A lysine projected from a helix of the target, a DUF4286 family protein from an unclassified Dysgonomonas, offering both a positive charge and a greasy stem. The starting nanobody met it with a glutamate. All structures and binding effects here were computed, not observed.

Target: MFIYNTTFHIDDDILDDGLVFLKKVYIPQALVSGELYEARLSFIHHQHEESGSSFSLQFRTQSVEDLNNWAQTDGFILQQKMVELFGNKMTGFNTLLEEIDFYK

Starting nanobody: EVQLQESGGGLVQAGGSLRLSCAASGSTFNIDMTGWYRQAPGKQREVVAVIFDDGSTIYVDSVKGRFTISRDNAKNTVYLQMNSLKPEDTAVYYCNVEKLSRSALSEWGKGTLVTVSS

A model of the two together, with the target as the first chain:
């Protein structure tokens, strides 16, 4: 089982709009195909400094193949919408995680 | 099928105001978001403002504080209040409605011209 993580950085002057975009556009659209599921949006606390705010958005996915199919379709569309609205004031960095073990 | 009719465009001096209207009729899908877009001559169409079904909004930086998007559900109409207009706001303004899905169902209006003179 895989976790697709994107770390978003959102400049201060567009923070509220960037969060609206994640909640109303990105997450609903990302979930439509079922290739990604179980969205989790988290604020990333920084201890040092900051300019802007960072958020982790995580989805589960069954396979790298499902992720690649999503990335070429919904993911591509969502990236274009984000750039159109925010330019370089909102950026994302993607990381693919594979769950090794779960401990309760 | 949704049909969209824009109105309210025209000629206005810099610093002036206009209110655009987008009246929707018909409907064959649930609309997730409604937006105003604009296209200046020789340029690509760009987003201006978007409003969602719960009333939340997104604005492009160049219009923040000057433009306000709003909705009147009783009239099935979305508005764009444009204040402090600048010559660079000159464009054809289009209304768009969208269902967020893999199929990307959307409809466009025919556009209304806004000309801002100095």
């Amino acid at each position: 089982m895989f976790i697709y993580n994107t770390t978003f950085h959102i400049d201060d002057d567009i923070l509220d709009d960037g969060l609206v975009f994640l909640k109303k556009v990105y997450i609903p659209q990302a979930l439509v195909s079922g290739e990604l599921y179980e969205a989790r949006l988290s604020f990333i606390h920084h201890q040092h400094e900051e300019s802007g705010s960072s958020f982790s958005l995580q989805f589960r996915t069954q396979s790298v193949e499902d992720l690649n199919n999503w990335a070429q379709t919904d993911g591509f569309i969502l990236q274009q919408k984000m750039v159109e609205l925010f330019g370089n004031k909102m950026t994302g960095f993607n990381t693919l995680l594979e769950e090794i073990d779960f401990y309760k | 099928e949704v049909q969209l009719q824009e109105s309210g465009g025209g000629l206005v001096q810099a610093g002036g105001s206009l209110r655009l209207s987008c009246a929707a009729s018909g409907s064959t899908f649930n609309i997730d978001m409604t937006g105003w877009y604009r296209q200046a001559p020789g340029k690509q169409r760009e987003v201006v403002a978007v409003i969602f079904d719960d009333g939340s909004t997104i604005y492009v930086d160049s219009v923040k504080g000057r433009f306000t998007i709003s909705r009147d559900n009783a009239k099935n109409t979305v508005y764009l209040q444009m204040n402090s207009l600048k010559p660079e706001d000159t464009a054809v303004y289009y209304c768009n409605v969208e269902k967020l899905s893999r199929s990307a169902l959307s409809e466009w209006g025919k556009g209304t011209l806004v000309t801002v003179s100095s």

That lysine was the target's Lys81. Numbering runs sequentially along each chain, with no antibody scheme, and every mutation is in the nanobody.

## Threonine and tryptophan in CDR3

The first variant combined p.Leu100Thr and p.Ser101Trp. Leu100 had rested on the target's Val25, while Ser101's backbone hydrogen-bonded to its Gln29. The predicted affinity trailed far behind the starting design's. No reliable pose emerged, and neither mutation could be blamed alone.

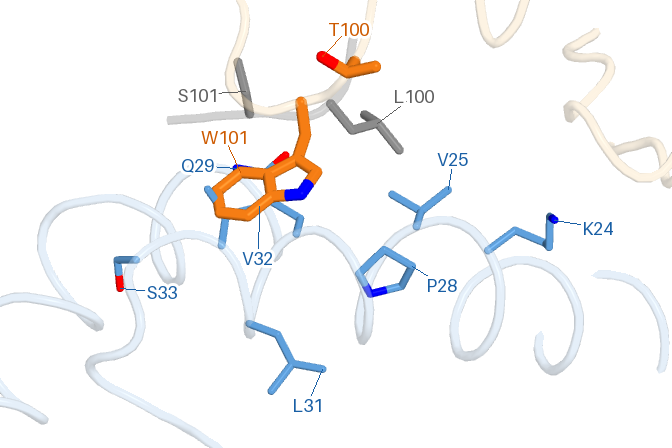
p.Leu100Thr and p.Ser101Trp laid onto the earlier pose near Val25 and Gln29, with old side chains gray, new ones orange and target residues blue. Each close-up shows one of several predicted models, with close polar atoms joined by dashes; the discussion ignores those that don't recur across predictions.

## Lysine at 100

On its own, p.Leu100Lys replaced the leucine touching the target's Val25. Honestly, the mutant looked like a big step backward in predicted binding. Its position on the target was uncertain; perhaps a positive charge sat badly near the target's valine and Lys24.

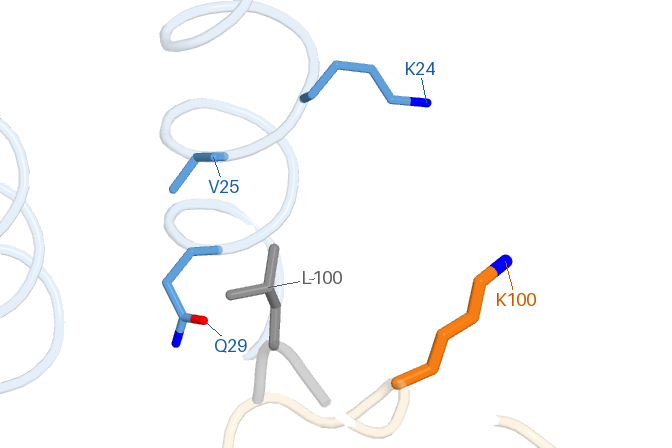
p.Leu100Lys laid onto the earlier pose beside target Lys24, Val25 and Gln29.

## Three CDR3 positions

Next, p.Leu100Asn and p.Ser101Val altered the residues facing the target's Val25 and Gln29, and p.Leu105Gly removed a side chain with no steady contact. Against the running best, the variant roughly tied on predicted affinity, so it was set aside. It docked differently, with Val101 against the target's Asp16, Leu19 and Val20 and backbone-bonded to Lys23. That said little about the original site.

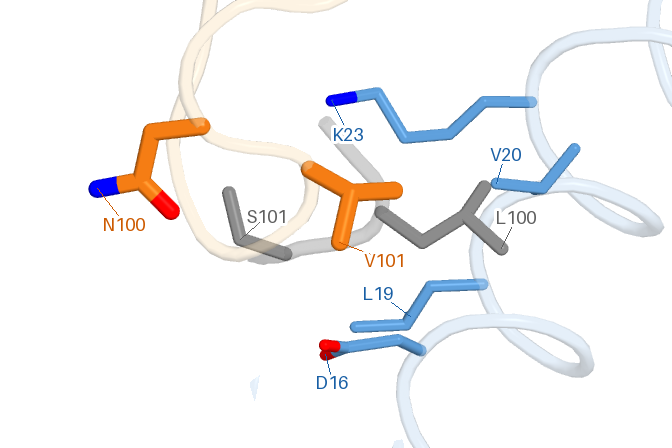
p.Leu100Asn and p.Ser101Val near target Asp16, Leu19, Val20 and Lys23, with the old binder laid onto the variant's pose.

## Three CDR2 positions

This variant carried p.Phe52Tyr, p.Asp54Glu and p.Ser56Gly. Phe52 had covered the target's Val20, Lys24 and Val25, Asp54 had a salt bridge to Lys24, and Ser56 grazed the same patch. Modelled affinity fell far short of the running best's. No dependable pose remained to separate the three effects.

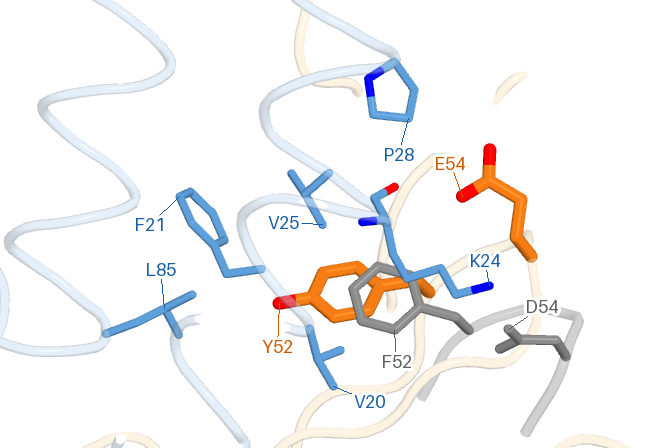
p.Phe52Tyr and p.Asp54Glu near target Val20, Lys24 and Val25.

## Arginine and glycine

Here p.Ile58Arg came with p.Ser101Gly. Ile58 had nestled against the target's Asp17, Val20, Phe21, Leu85 and Phe86, and Ser101's backbone held its Gln29. The mutant looked much weaker in prediction and found no convincing pose. Charge in that largely greasy patch was a plausible cause, though glycine might also have loosened CDR3.

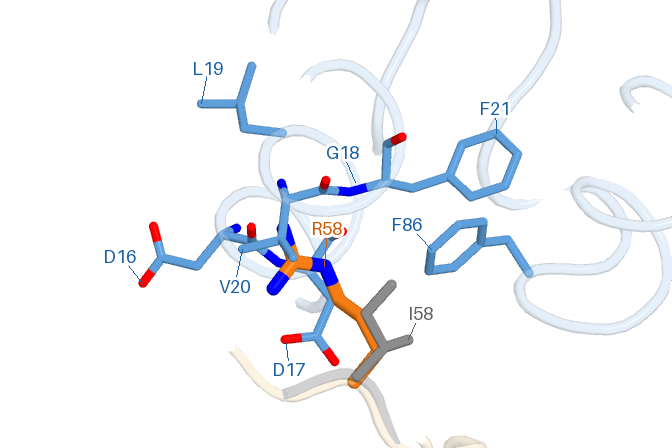
p.Ile58Arg laid onto the earlier pose near target Asp17, Val20, Phe21 and Phe86.

## Tryptophan at 52

Alone, p.Phe52Trp enlarged the ring lying on the target's Val20, Lys24 and Val25. Against the running best, it lost heavily on predicted affinity. The pose became unreliable, suggesting too little room for a double ring.

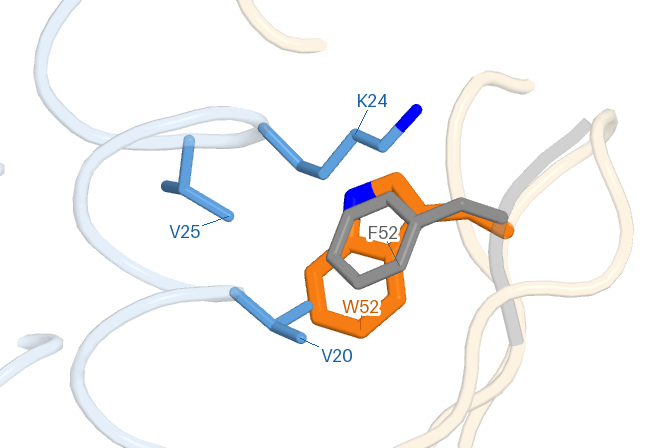
p.Phe52Trp beside target Val20, Lys24 and Val25.

## Positions 56 and 59

The pair p.Ser56Gly and p.Tyr59Trp changed a serine skimming the target's Val20 and Lys24 and a tyrosine backbone-bonded to its Asp17. The expected affinity trailed that of the running best. With no trustworthy pose, the cause stayed unclear.

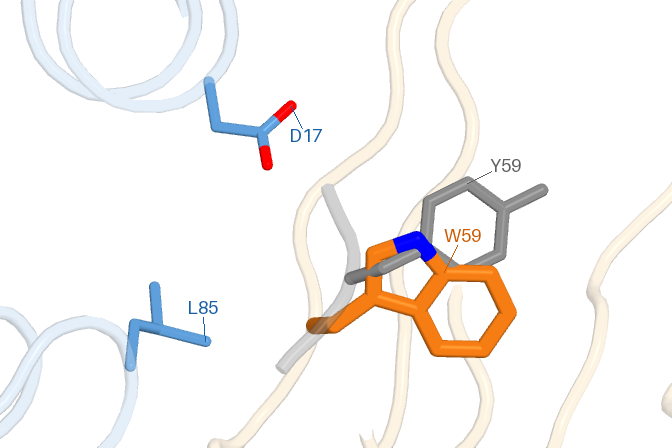
p.Tyr59Trp near target Asp17 and Leu85.

## Positions 52 and 57

Then p.Phe52Leu replaced the ring on the target's Val20, Lys24 and Val25, and p.Thr57Gly trimmed a residue brushing its Asp17 and Val20. Honestly, the mutant looked like an improvement in predicted binding, and it became the running best.

Leu52 kept Lys24 and Val25. The nanobody's Met33 gained contact with the target's Val25 and Lys81, and its Tyr37 hydrogen-bonded to Lys81, although Ser101 let go of Gln29. A slimmer CDR2 may have let the neighbors settle closer, but the credit belonged to the pair.

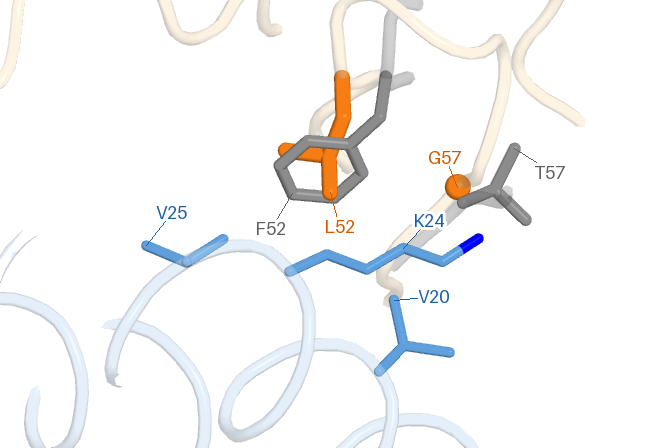
p.Phe52Leu and p.Thr57Gly near target Val20, Lys24 and Val25.

## CDR1 and CDR3 together

This variant joined p.Asp32Gln, p.Leu100Ser and p.Arg102Lys. Asp32 had hydrogen-bonded to the target's Gln29, Leu100 touched its Gln29 and Ile77, and Arg102 engaged its Glu35, Thr73 and Asp74. The variant lost badly on modelled affinity and had no settled pose. Disturbing Arg102's salt bridges may have contributed.

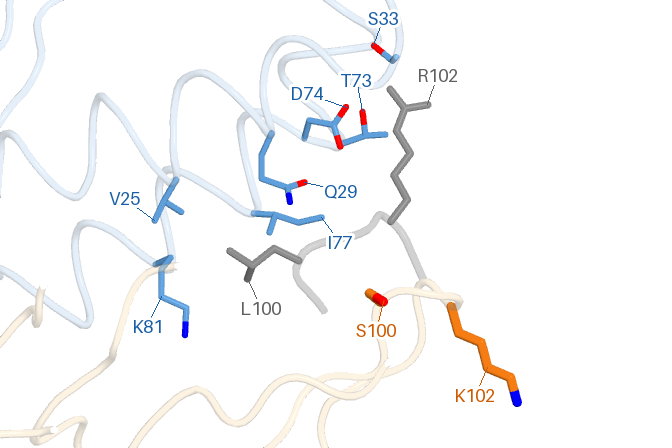
p.Leu100Ser and p.Arg102Lys laid onto the earlier pose near target Gln29, Thr73, Asp74 and Ile77.

## Isoleucine at 32

By itself, p.Asp32Ile gave up the aspartate's hydrogen bond to the target's Gln29. The predicted affinity it conferred exceeded that of the running best, and it was carried forward.

Ile32 only brushed the target's Val25 and Gln29, but Leu52 reached its Val20, and Leu100 its Pro28 and Val32. Asp54 lost its salt bridge to the target's Lys24. Shedding a charge beside a nonpolar surface perhaps mattered more than any direct contact.

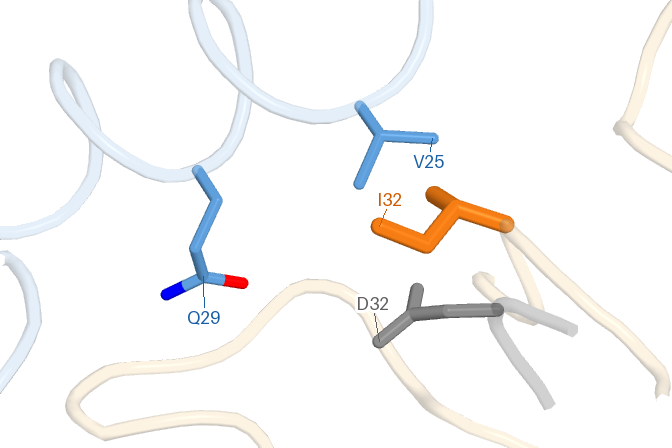
p.Asp32Ile beside target Val25 and Gln29.

## Positions 56 and 101

Next came p.Ser56Glu and p.Ser101Met. Ser56 had grazed the target's Val20, and Ser101's backbone was again bonded to its Gln29. The mutant looked like a step backward in computed binding. Met101 kept that bond and Glu56 leaned on Val20, while Leu52 lost Val20. Asp54 regained its salt bridge to the target's Lys24, but Arg102 lost its own to Glu35. These trades offered no clear explanation.

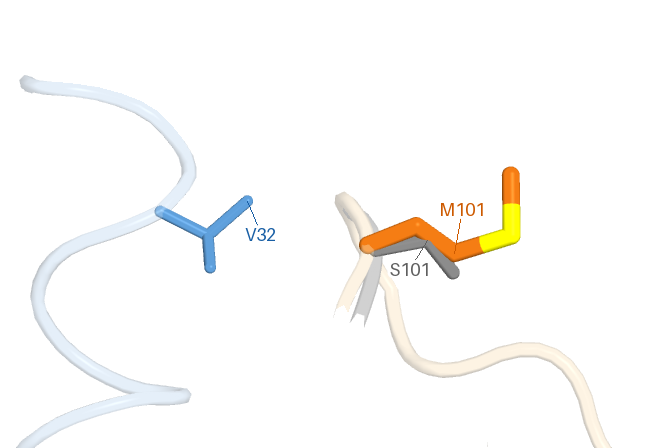
p.Ser101Met near target Val32.

## Methionine and arginine

Two leucines changed through p.Leu52Met and p.Leu100Arg. The first had touched the target's Val20, Lys24 and Val25, the second its Pro28, Gln29 and Val32. Against the running best, the variant lost by a wide margin on predicted affinity, with no credible pose. The arginine echoed the earlier lysine, hinting that position 100 disliked long, positive side chains.

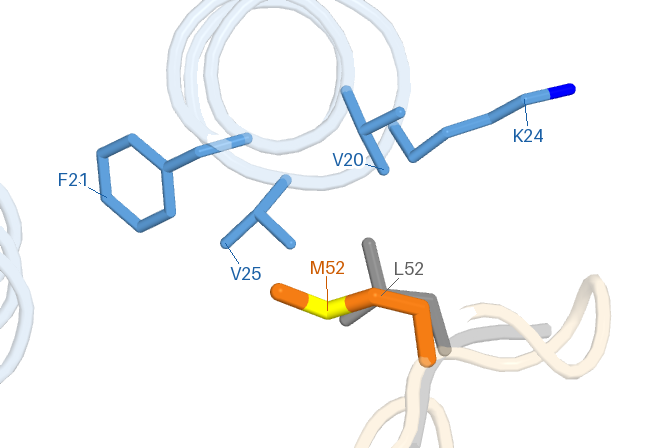
p.Leu52Met near target Val20, Phe21, Lys24 and Val25.

## Two rings and a valine

The mutations p.Leu52Phe and p.Leu100Val altered those same leucine contacts, while p.Tyr59Trp replaced a tyrosine now scarcely touching the target's Asp17. Predicted affinity dropped far below the running best's. No firm pose appeared, leaving the cause unresolved.

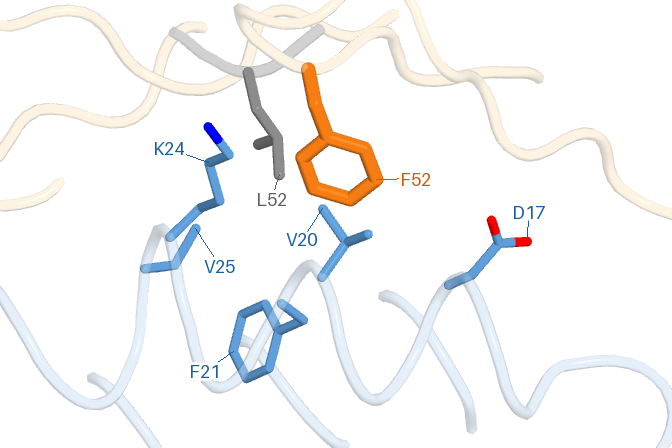
p.Leu52Phe near target Val20, Lys24 and Val25.

## Two tyrosines

Together, p.Ile58Tyr and p.Arg102Tyr replaced an isoleucine on the target's Asp17 and Phe86 and an arginine that touched its Ser33 and paired with Glu35. Honestly, the prediction looked like a major setback, without a reliable pose. Crowding at 58 or the missing charge at 102 could have been responsible.

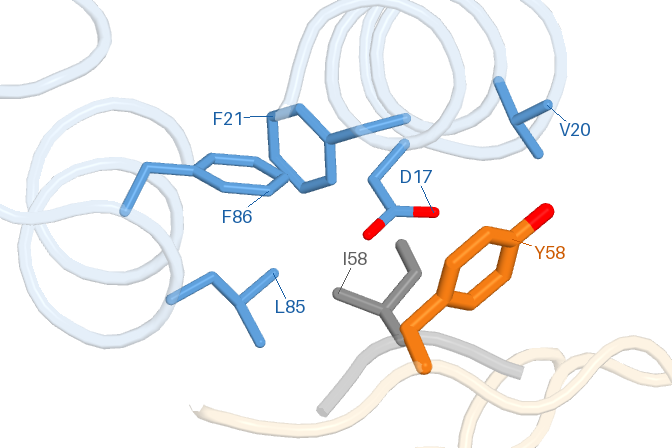
p.Ile58Tyr near target Asp17, Phe21, Leu85 and Phe86.

## Glutamate at 106

The single mutation p.Ser106Glu changed a serine with no lasting target contact. Against the running best, it lost heavily on expected affinity, and its placement was uncertain. The nanobody's Glu98 already paired with the target's Lys81, so a second acid nearby may have been repelled.

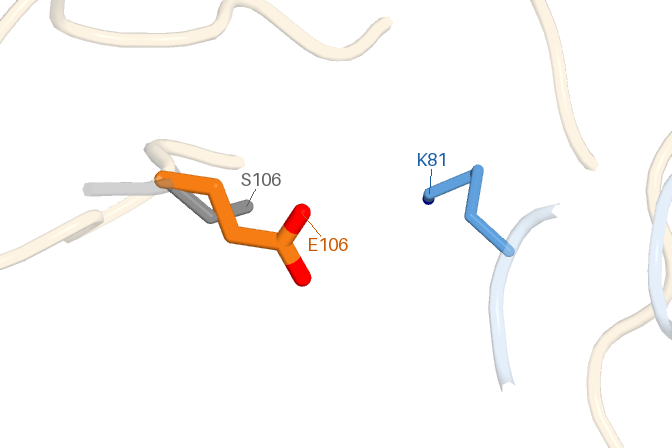
p.Ser106Glu laid onto the earlier pose near target Lys81.

## Positions 98, 100 and 106

This variant combined p.Glu98Leu, p.Leu100Ser and p.Ser106Glu. Glu98 had formed the salt bridge to the target's Lys81, Leu100 lay on its Pro28, Gln29 and Val32, and Ser106 made no steady contact. The trio's predicted affinity exceeded that of the running best, and all three were kept.

Glu106 took over the salt bridge, and both it and Leu98 packed against the target's Ile77 and Lys81. Ser100 hydrogen-bonded to its Gln29. The nanobody's Asn96 also bonded to Lys81, and Met33 reached the target's Phe21. Removing Glu98 plausibly made room for the new charge while covering the lysine's stem, though neither that mutation nor the serine was tested alone.

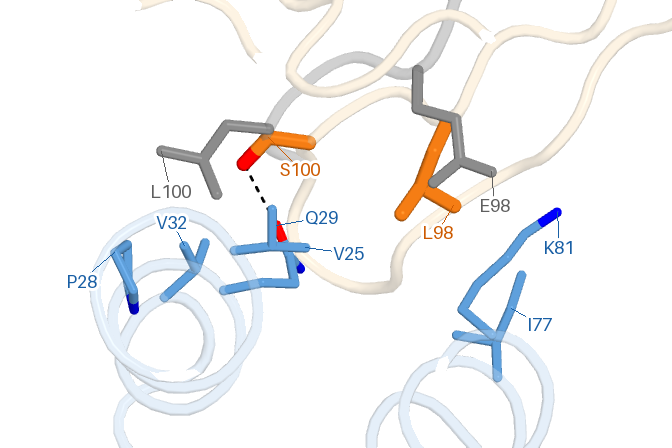
p.Glu98Leu and p.Leu100Ser near target Gln29, Ile77 and Lys81.

## Isoleucine at 52

With p.Leu52Ile, the side chain touching the target's Val25 changed its branching. The mutant looked like a wash in predicted binding, so leucine stayed. Ile52 touched Lys24 as well as Val25, apparently doing much the same job.

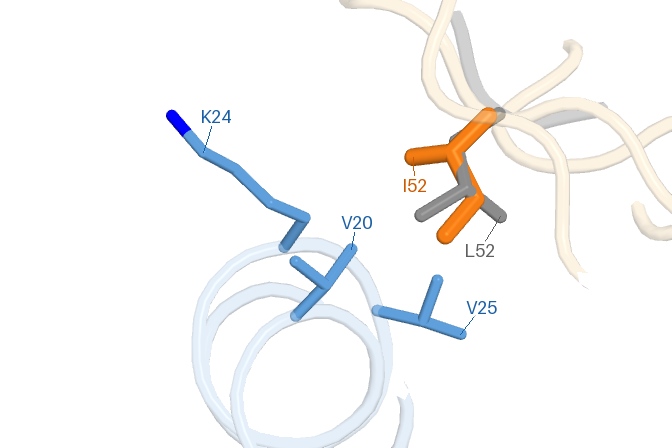
p.Leu52Ile beside target Val20, Lys24 and Val25.

## Two original residues

Next, p.Leu52Phe and p.Ser100Leu restored starting residues in place of the leucine on the target's Val25 and the serine bonded to its Gln29. Against the running best, the variant lost on predicted affinity. Both larger residues made wider contact, but Leu98 and Glu106 lost the target's Ile77, and Met33 its Phe21. The added bulk may have eased the nanobody off those neighbors.

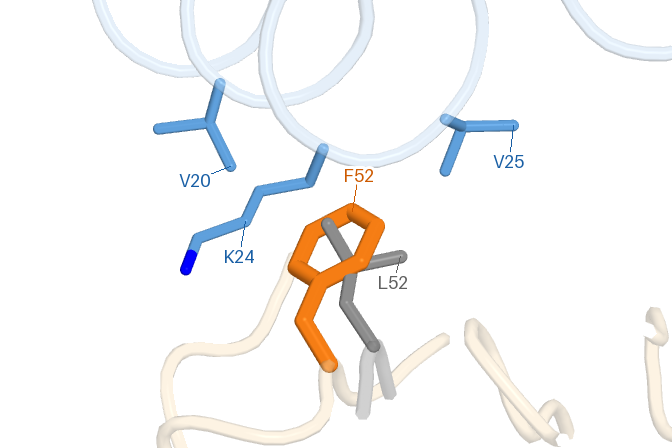
p.Leu52Phe beside target Val20, Lys24 and Val25.

## Glycine and valine

Here p.Asn30Gly changed a CDR1 residue with no steady contact, and p.Leu52Val shortened the leucine on the target's Val25. The computed affinity about equaled that of the running best, which stayed. Gly30 remained uninvolved and Val52 touched Lys24 and Val25, suggesting that a small branched side chain sufficed.

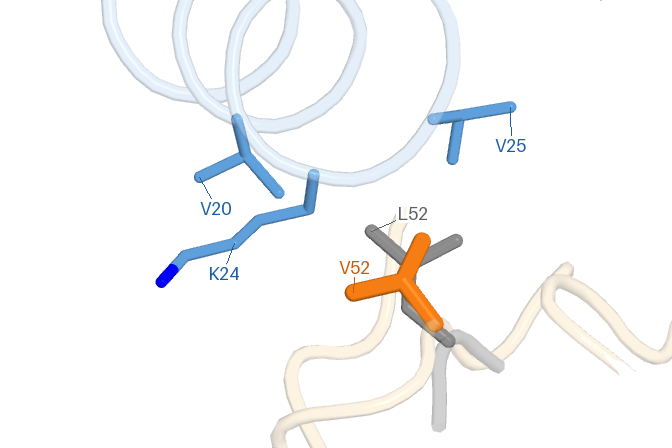
p.Leu52Val beside target Val20, Lys24 and Val25.

## The design and the site

The overall best carried p.Asp32Ile, p.Phe52Leu, p.Thr57Gly, p.Glu98Leu, p.Leu100Ser and p.Ser106Glu. It was predicted to bind far better than the start, with a confidently modelled interface.

Final nanobody: EVQLQESGGGLVQAGGSLRLSCAASGSTFNIIMTGWYRQAPGKQREVVAVILDDGSGIYVDSVKGRFTISRDNAKNTVYLQMNSLKPEDTAVYYCNVLKSSRSALEEWGKGTLVTVSS

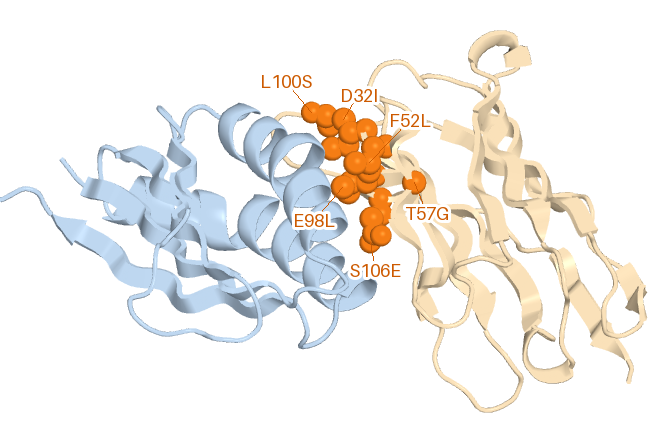
The final complex, with the target pale blue, the nanobody pale orange and side chains differing from the start as orange spheres.

The predictions favored surrounding the target's Lys81 with one acid at nanobody position 106, hydrogen-bond partners at 37 and 96, and nonpolar side chains at 33 and 98. They favored a compact, branched hydrophobic residue at 52 against the target's Val25, and isoleucine over aspartate at 32. In this setting, serine at 100 and the backbone of 101 held the target's Gln29.

The favored design also retained Ile58 against the target's Phe86, Val47 and Val50 against its Leu85, Asp61 paired with its Lys89, and Arg102 beside its Ser33. Replacements at 58 and 102 fared poorly, though only in combinations. The predictions argued against tryptophan at 52, long positive side chains at 100, and acids at both 98 and 106 at once.